Substitutions in a minibinder against a staphylococcal XRE family regulator

A lone cysteine, the only one in the target sequence, marks one edge of a largely helical site on an XRE family transcriptional regulator from Staphylococcus. An 86-residue minibinder meets this site mainly through its second and third helices. All complex structures here are predictions, and the binding effects read from them are computed, not measured.

Target sequence, possibly a single domain: MKARPLNYRDRRFMGYRIANFRTNAEETQVQFSSRYKVKSLAVIRWECGENIPKMNVLKQMAIDFNTTVEWILYGEGEKDERSPMDQTKSWNVR

Starting binder: MTPEELFEQAGKELEKAKSEEELINIKDKYQLKIQKLAKGKKRKSLIKMLIVEASVIYGPKIGSMSKDELISQIMDFLKEVLKILQ

Predicted starting complex, target first:
């Protein structure tokens, strides 16, 4: 699944994806942190890319938002302009 | 409560905060309150974009700014969110 180091660019993109989960759920950082039993400062640092969530948090977050740990960390498997398979085997026929 | 009253209340709470975490929690509370006043999909979406952008901006600043500097930045951010309600 992983093994690739996360440089700061990757952590920034990870943080952006996490912030989108939270804002799409219309949650404060305090509310979001309660999902994972962490302080809101931890969420702040994830969203700016300063810290990476621990693996147990990533696994739960993937479940909560119907995605994968790999997508949260690396954004892999989601971009249409990069892969036809990102269109979910249903192909973008248009 | 009017957007202007929310802004003034936020300023008062920020001045009383005793930690950077408390300041960020106050920002977070008030940005959500303002977001809930937005009507229409366009305004809600614009406010959501600002909230996401703020997550990127304020994270690196925690621990590197004085209390007064962080308060000023938070008030400026809340002003930008309030402009979207107009």
């Amino acid at each position: 699944m992983k093994a690739r180091p996360l440089n700061y660019r990757d952590r920034r993109f990870m943080g952006y994806r996490i912030a989108n989960f939270r804002t799409n759920a219309e949650e404060t950082q305090v509310q979001f942190s309660s999902r994972y039993k962490v302080k809101s400062l931890a969420v702040i640092r994830w969203e700016c890319g300063e810290n990476i969530p621990k693996m147990n948090v990533l696994k739960q977050m993937a479940i909560d938002f119907n995605t994968t740990v790999e997508w949260i960390l690396y954004g892999e498997g989601e971009k249409d302009e990069r892969s036809p398979m990102d269109q979910t085997k249903s192909w973008n026929v248009r | 409560m009017t957007p202007e009253e929310l802004f003034e209340q936020a300023g008062k709470e920020l001045e009383k905060a005793k930690s950077e975490e408390e300041l960020i929690n106050i920002k977070d509370k008030y940005q959500l309150k303002i977001q809930k006043l937005a009507k229409g999909k366009k305004r809600k979406s614009l406010i959501k974009m600002l909230i996401v952008e703020a997550s990127v901006i304020y994270g690196p600043k925690i621990g590197s700014m004085s209390k007064d500097e962080l308060i000023s930045q938070i008030m400026d951010f809340l002003k930008e969110v309030l402009k979207i309600l107009q």

Every substitution is in the binder. Each variant is built on and compared with the current lead, initially the starting design.

The first variant changes aspartate 28 to leucine and leucine 32 to isoleucine in helix 2. Both original residues rest on target Thr28, and Asp28 also hydrogen-bonds to the backbone of target Gln29. The variant ranks lower, with no reliable binding mode. Leucine cannot make that hydrogen bond, which may contribute.

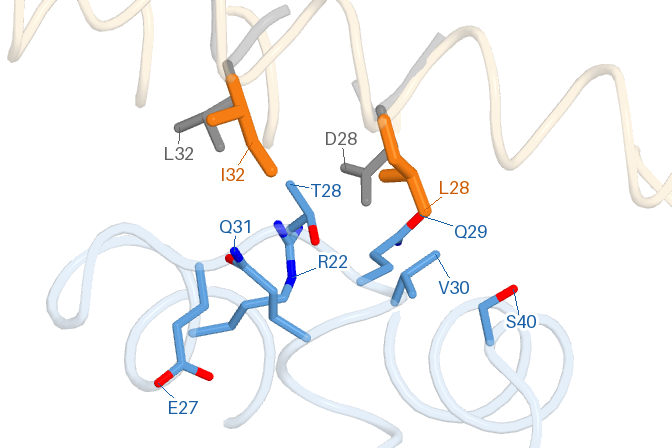
Aspartate 28 to leucine and leucine 32 to isoleucine, overlaid on the lead's pose near target Thr28 and Gln29, with old side chains gray, new ones orange and target residues blue. Only one of the repeated predictions is pictured each time, with dashes for its possible hydrogen bonds; the text counts only contacts that most of the models share.

Asparagine 25 to lysine is paired with valine 56 to isoleucine. Asn25 touches target Val30 and hydrogen-bonds to Ser40, while Val56 grazes target Arg12, Glu47 and Cys48. Predicted binding weakens, and the binder's placement becomes uncertain. A charge beside the nonpolar valine is one possible cause.

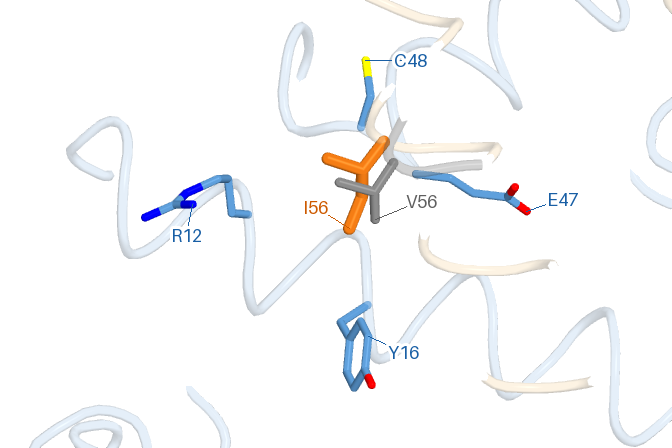
Valine 56 to isoleucine near target Arg12, Tyr16, Glu47 and Cys48.

Another variant combines lysine 27 to glutamine with leucine 32 to glutamate. Of the original pair, only Leu32 holds a steady contact, with target Thr28. Affinity is expected to fall, and no dependable complex emerges. Glutamate may be unwelcome near the target's acidic Glu26 and Glu27.

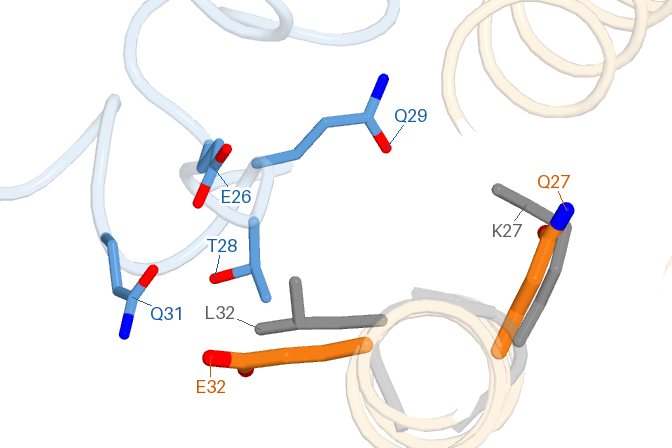
Lysine 27 to glutamine and leucine 32 to glutamate, overlaid near target Glu26 and Thr28.

Aspartate 28 to histidine accompanies valine 52 to asparagine. Asp28 engages target Thr28 and Gln29, and Val52, in helix 3, lies against target Tyr16 and Ala19. This pair ranks lower and has no settled pose. Losing either the carboxylate or the nonpolar packing could account for it.

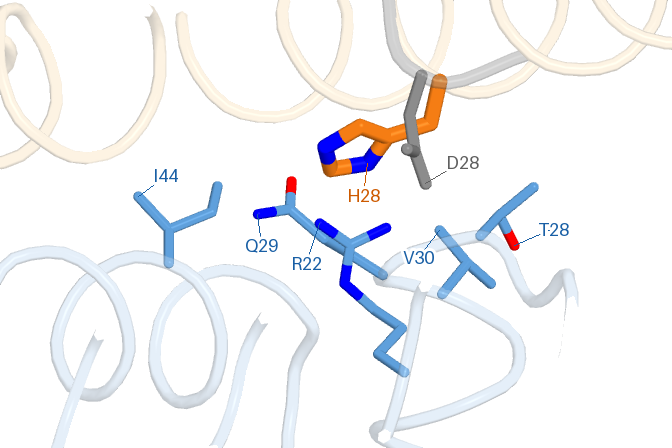
Aspartate 28 to histidine, overlaid near target Arg22, Thr28 and Gln29.

Glutamate 21 to lysine, proline 60 to asparagine and isoleucine 62 to glutamate come together. Glu21 hydrogen-bonds to target Ser40 and touches Leu41, Pro60 meets target Cys48, and Ile62 meets target Ile44. The combination is predicted to weaken binding and leaves the docking unresolved, perhaps because polar groups now face nonpolar ones.

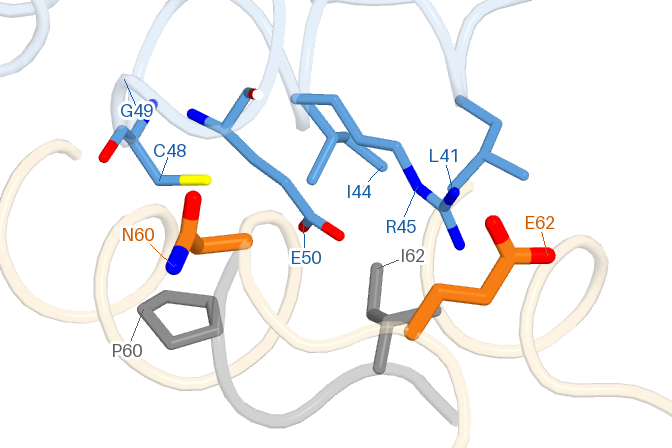
Proline 60 to asparagine and isoleucine 62 to glutamate, overlaid near target Ile44 and Cys48.

The next variant carries asparagine 25 to leucine, serine 55 to arginine and glycine 59 to alanine. Asn25 contacts target Val30 and Ser40, Ser55 hydrogen-bonds to target Arg22 and Glu47, and Gly59 skims target Ile44 and Cys48. It ranks lower, without a trustworthy pose. A long, positive side chain beside target Arg22 is a plausible difficulty.

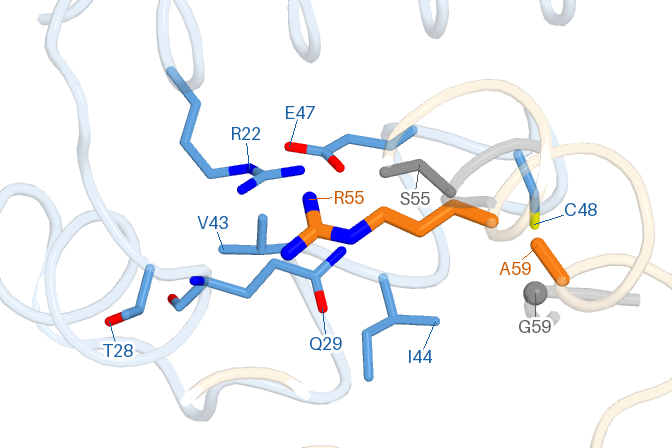
Serine 55 to arginine and glycine 59 to alanine, overlaid near target Arg22, Glu47 and Cys48.

Aspartate 28 to glutamate joins lysine 48 to glutamine and isoleucine 62 to tryptophan. The original residues touch target Thr28 and Gln29, Thr23, and Ile44, respectively. The set is expected to reduce affinity, and the binder finds no clear position. Charge is preserved at position 28, so added length there or either other substitution may be responsible.

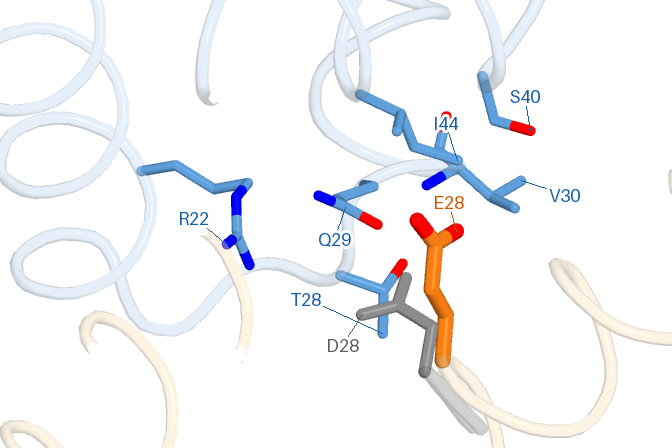
Aspartate 28 to glutamate, overlaid near target Arg22, Thr28 and Gln29.

Asparagine 25 to leucine is tried with glutamine 35 to lysine and isoleucine 57 to aspartate. Asn25 contacts target Val30 and Ser40, whereas Gln35 and Ile57 have no steady partner. The variant ranks higher and becomes the current lead. Leu25 packs against target Val30 and Ser40, Lys35 brushes target Thr23 and Glu26, and Asp57 forms a salt bridge with target Arg12. Binder Val52 gains target Asn20 and binder Val56 gains target Tyr16, while binder Ile62 leaves target Ile44. Charge pairing and nonpolar packing may both help, though no substitution can be credited alone.

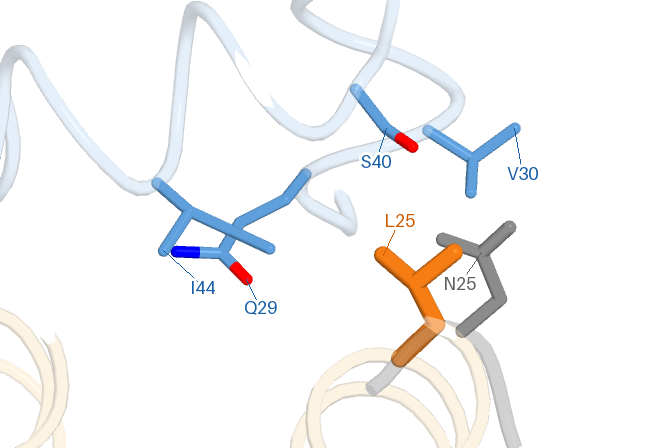
Asparagine 25 to leucine near target Val30, Ser40 and Ile44.

Serine 55 to tryptophan replaces a small residue that, in this lead, hydrogen-bonds to target Glu47. Predicted binding weakens sharply, and no credible complex remains. As with the earlier arginine, the space beside target Arg22 and Glu47 appears too tight for a large side chain.

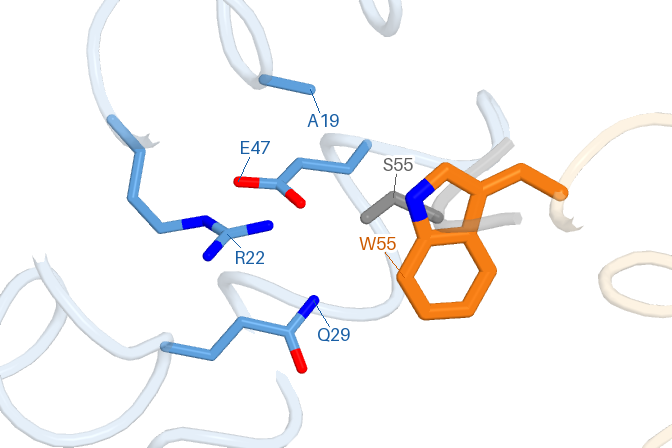
Serine 55 to tryptophan, overlaid near target Ala19, Arg22 and Glu47.

Aspartate 28 to histidine is combined with valine 56 to phenylalanine. Asp28 now forms a salt bridge with target Arg22 alongside its earlier contacts, and Val56 rests on target Arg12 and Tyr16. The variant ranks far lower and cannot be placed with confidence. Histidine would forfeit the salt bridge, and phenylalanine may crowd its neighbors.

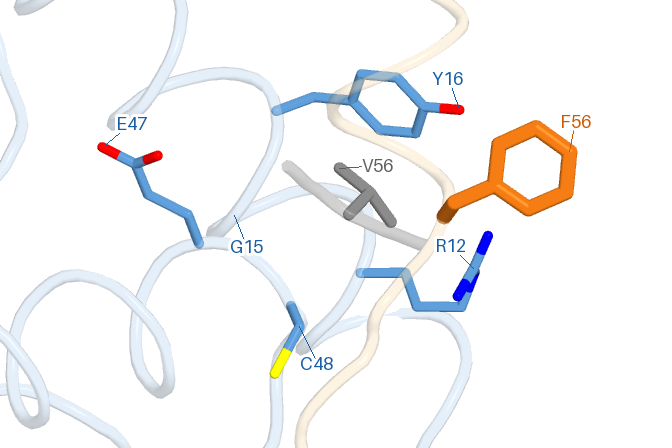
Valine 56 to phenylalanine, overlaid near target Arg12, Gly15 and Tyr16.

Lysine 48 to histidine alters a helix 3 residue that hydrogen-bonds to target Asn20 and Asn24 and leans on Thr23. This substitution is expected to enhance affinity greatly and is carried forward. His48 keeps the bond to target Asn20 and packs against Thr23 and Asn24, while binder Lys35 gains a hydrogen bond to the backbone of target Thr23. A compact ring may suit this neutral, polar patch better than a flexible, charged chain.

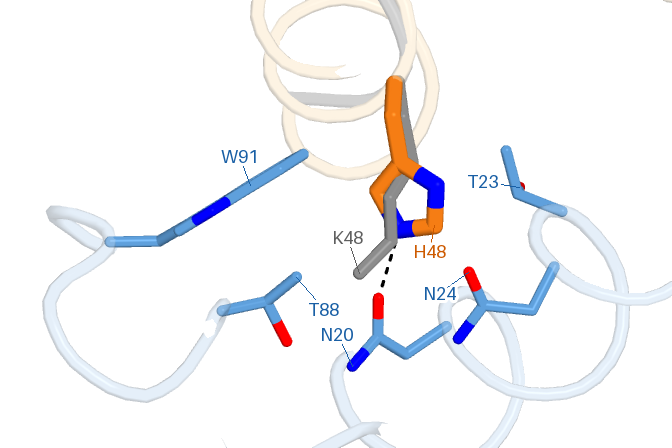
Lysine 48 to histidine near target Asn20, Thr23 and Asn24, with the old binder overlaid on the new pose.

Aspartate 28 to serine shortens and neutralizes the residue that engages target Arg22, Thr28 and Gln29. On its own, it ranks far lower, with no well-defined pose. Together with the earlier variants at this position, the result suggests that both the charge and the reach of aspartate matter.

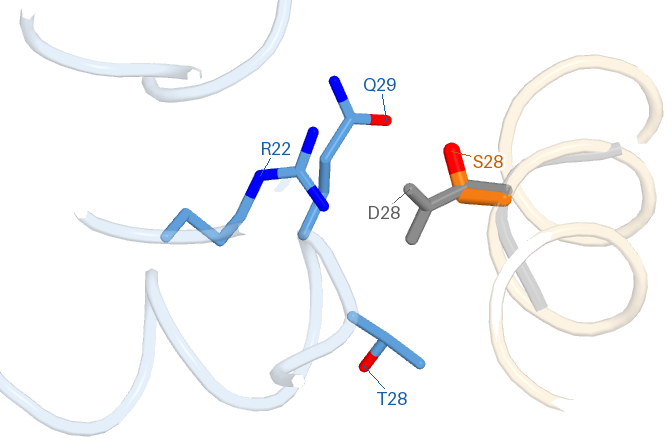
Aspartate 28 to serine, overlaid near target Arg22, Thr28 and Gln29.

A further variant makes glutamate 21 to tryptophan, isoleucine 24 to glutamate and aspartate 57 to glutamate. Glu21 touches target Leu41, Ile24 touches target Ile44, and Asp57 pairs with target Arg12. A large drop in affinity is predicted, and the docking is uncertain. Setting a carboxylate against the target's isoleucine is one likely cost.

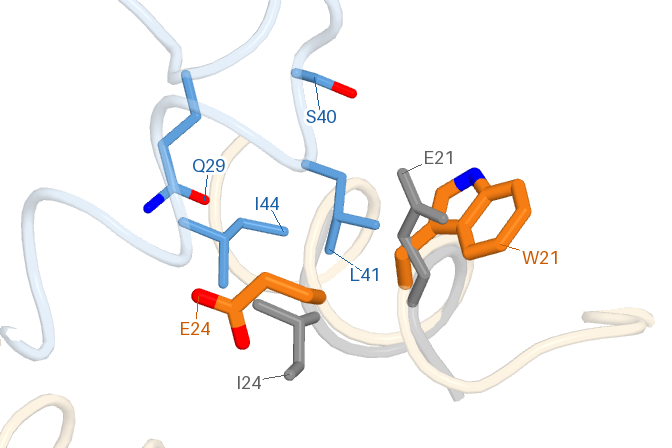
Glutamate 21 to tryptophan and isoleucine 24 to glutamate, overlaid near target Leu41 and Ile44.

Aspartate 28 to isoleucine comes with histidine 48 to arginine and valine 52 to proline. Asp28 pairs with target Arg22, His48 bonds to target Asn20, and Val52 covers target Tyr16, Ala19 and Thr23. The variant ranks far lower and yields no reliable complex. The salt bridge cannot survive, and proline may distort helix 3.

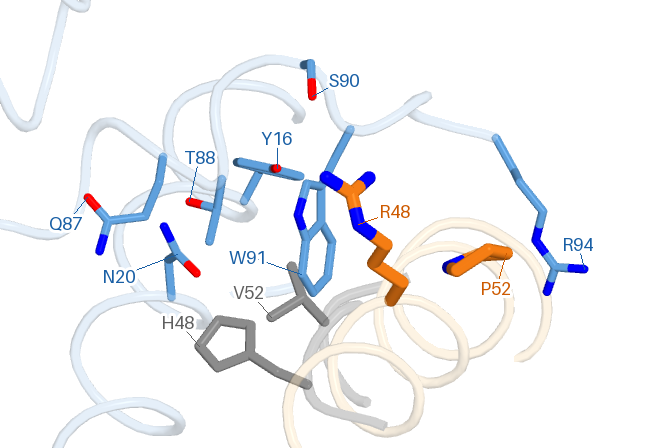
Histidine 48 to arginine and valine 52 to proline, overlaid near target Tyr16 and Asn20.

Histidine 48 to leucine is paired with proline 60 to alanine. His48 contacts target Asn20, Thr23 and Asn24, and Pro60 contacts target Cys48. Together they are predicted to weaken binding severely, leaving the pose in doubt. Leucine cannot hydrogen-bond to the asparagine, and alanine may cover the cysteine less well.

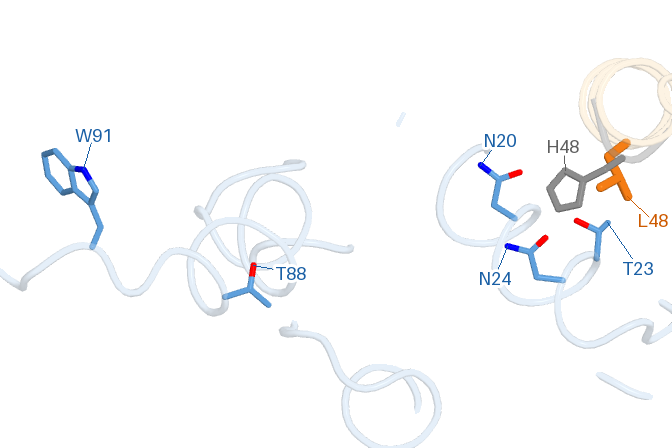
Histidine 48 to leucine near target Asn20, Thr23 and Asn24.

Leucine 14 to methionine, in helix 1, accompanies lysine 42 to proline, in a loop. Neither original residue steadily touches the target. The pair ranks higher and becomes the current lead. The new residues also lack steady contacts, but binder Lys35 trades its bond to the target Thr23 backbone for a salt bridge with Glu26. Binder Ile51 leaves target Thr23, and binder Ser55 loses its bond to target Glu47. These shifts do not clearly explain the gain, though proline might stiffen the loop.

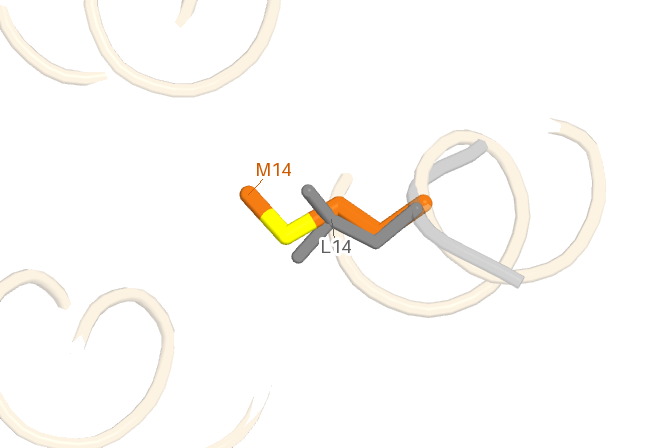
Leucine 14 to methionine, with no target residue close enough to be drawn.

Methionine 49 to lysine, lysine 61 to leucine and phenylalanine 77 to histidine alter residues in helices 3 and 4 that have no steady target contact. Expected affinity falls steeply, and no convincing pose is found. Interface contacts offer no explanation, but replacing two hydrophobic residues could unsettle the binder's fold.

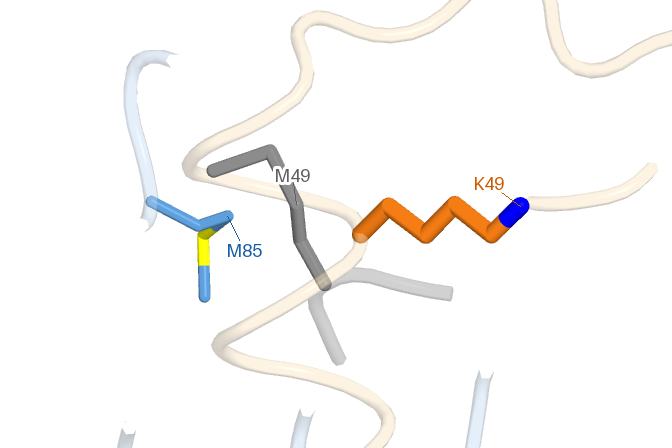
Methionine 49 to lysine, overlaid near target Met85.

Isoleucine 24 to valine trims a side chain that rests on target Ile44. The ranking is essentially unchanged, and the current lead stays. Val24 keeps the contact, so the extra carbon seems dispensable.

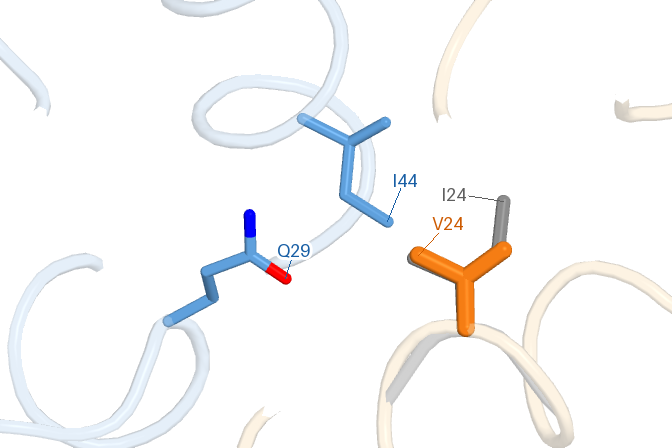
Isoleucine 24 to valine near target Gln29 and Ile44.

The best design overall carries Met14, Leu25, Lys35, Pro42, His48 and Asp57. It ranks far higher than the start, and its interface is predicted with confidence.

Final binder: MTPEELFEQAGKEMEKAKSEEELILIKDKYQLKIKKLAKGKPRKSLIHMLIVEASVDYGPKIGSMSKDELISQIMDFLKEVLKILQ

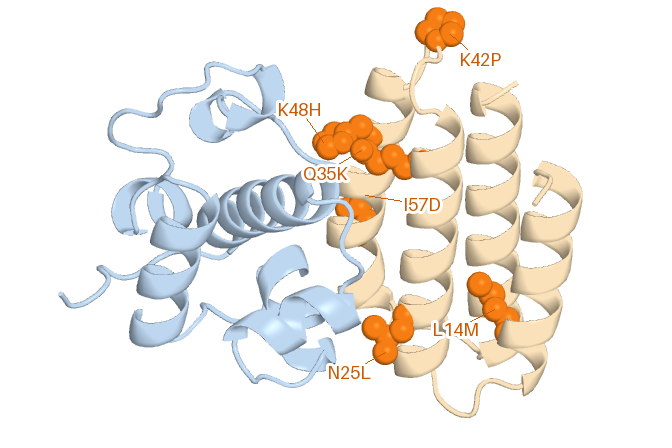
The final complex, with the target pale blue, the binder pale orange and side chains that differ from the start as orange spheres.

Against this target, the predictions favor aspartate at binder position 28, pairing with target Arg22 and the Gln29 backbone, histidine at 48 against target Asn20, Thr23 and Asn24, and a small serine at 55 beside target Arg22. Isoleucine or valine serves at binder position 24, on target Ile44. With support only from combined substitutions, they also favor nonpolar binder residues at 25, 32, 52, 56 and 60, facing target Val30, Thr28, Ala19, Tyr16 and Cys48, respectively. On the same footing, binder Lys35 and Asp57 complement target Glu26 and Arg12, and binder Glu21 bonds to target Ser40. The predictions argue most clearly against replacing binder Asp28 or adding bulk at 55, and more tentatively against charges at nonpolar contacts, proline at 52 and polar replacements for the binder's own hydrophobic residues.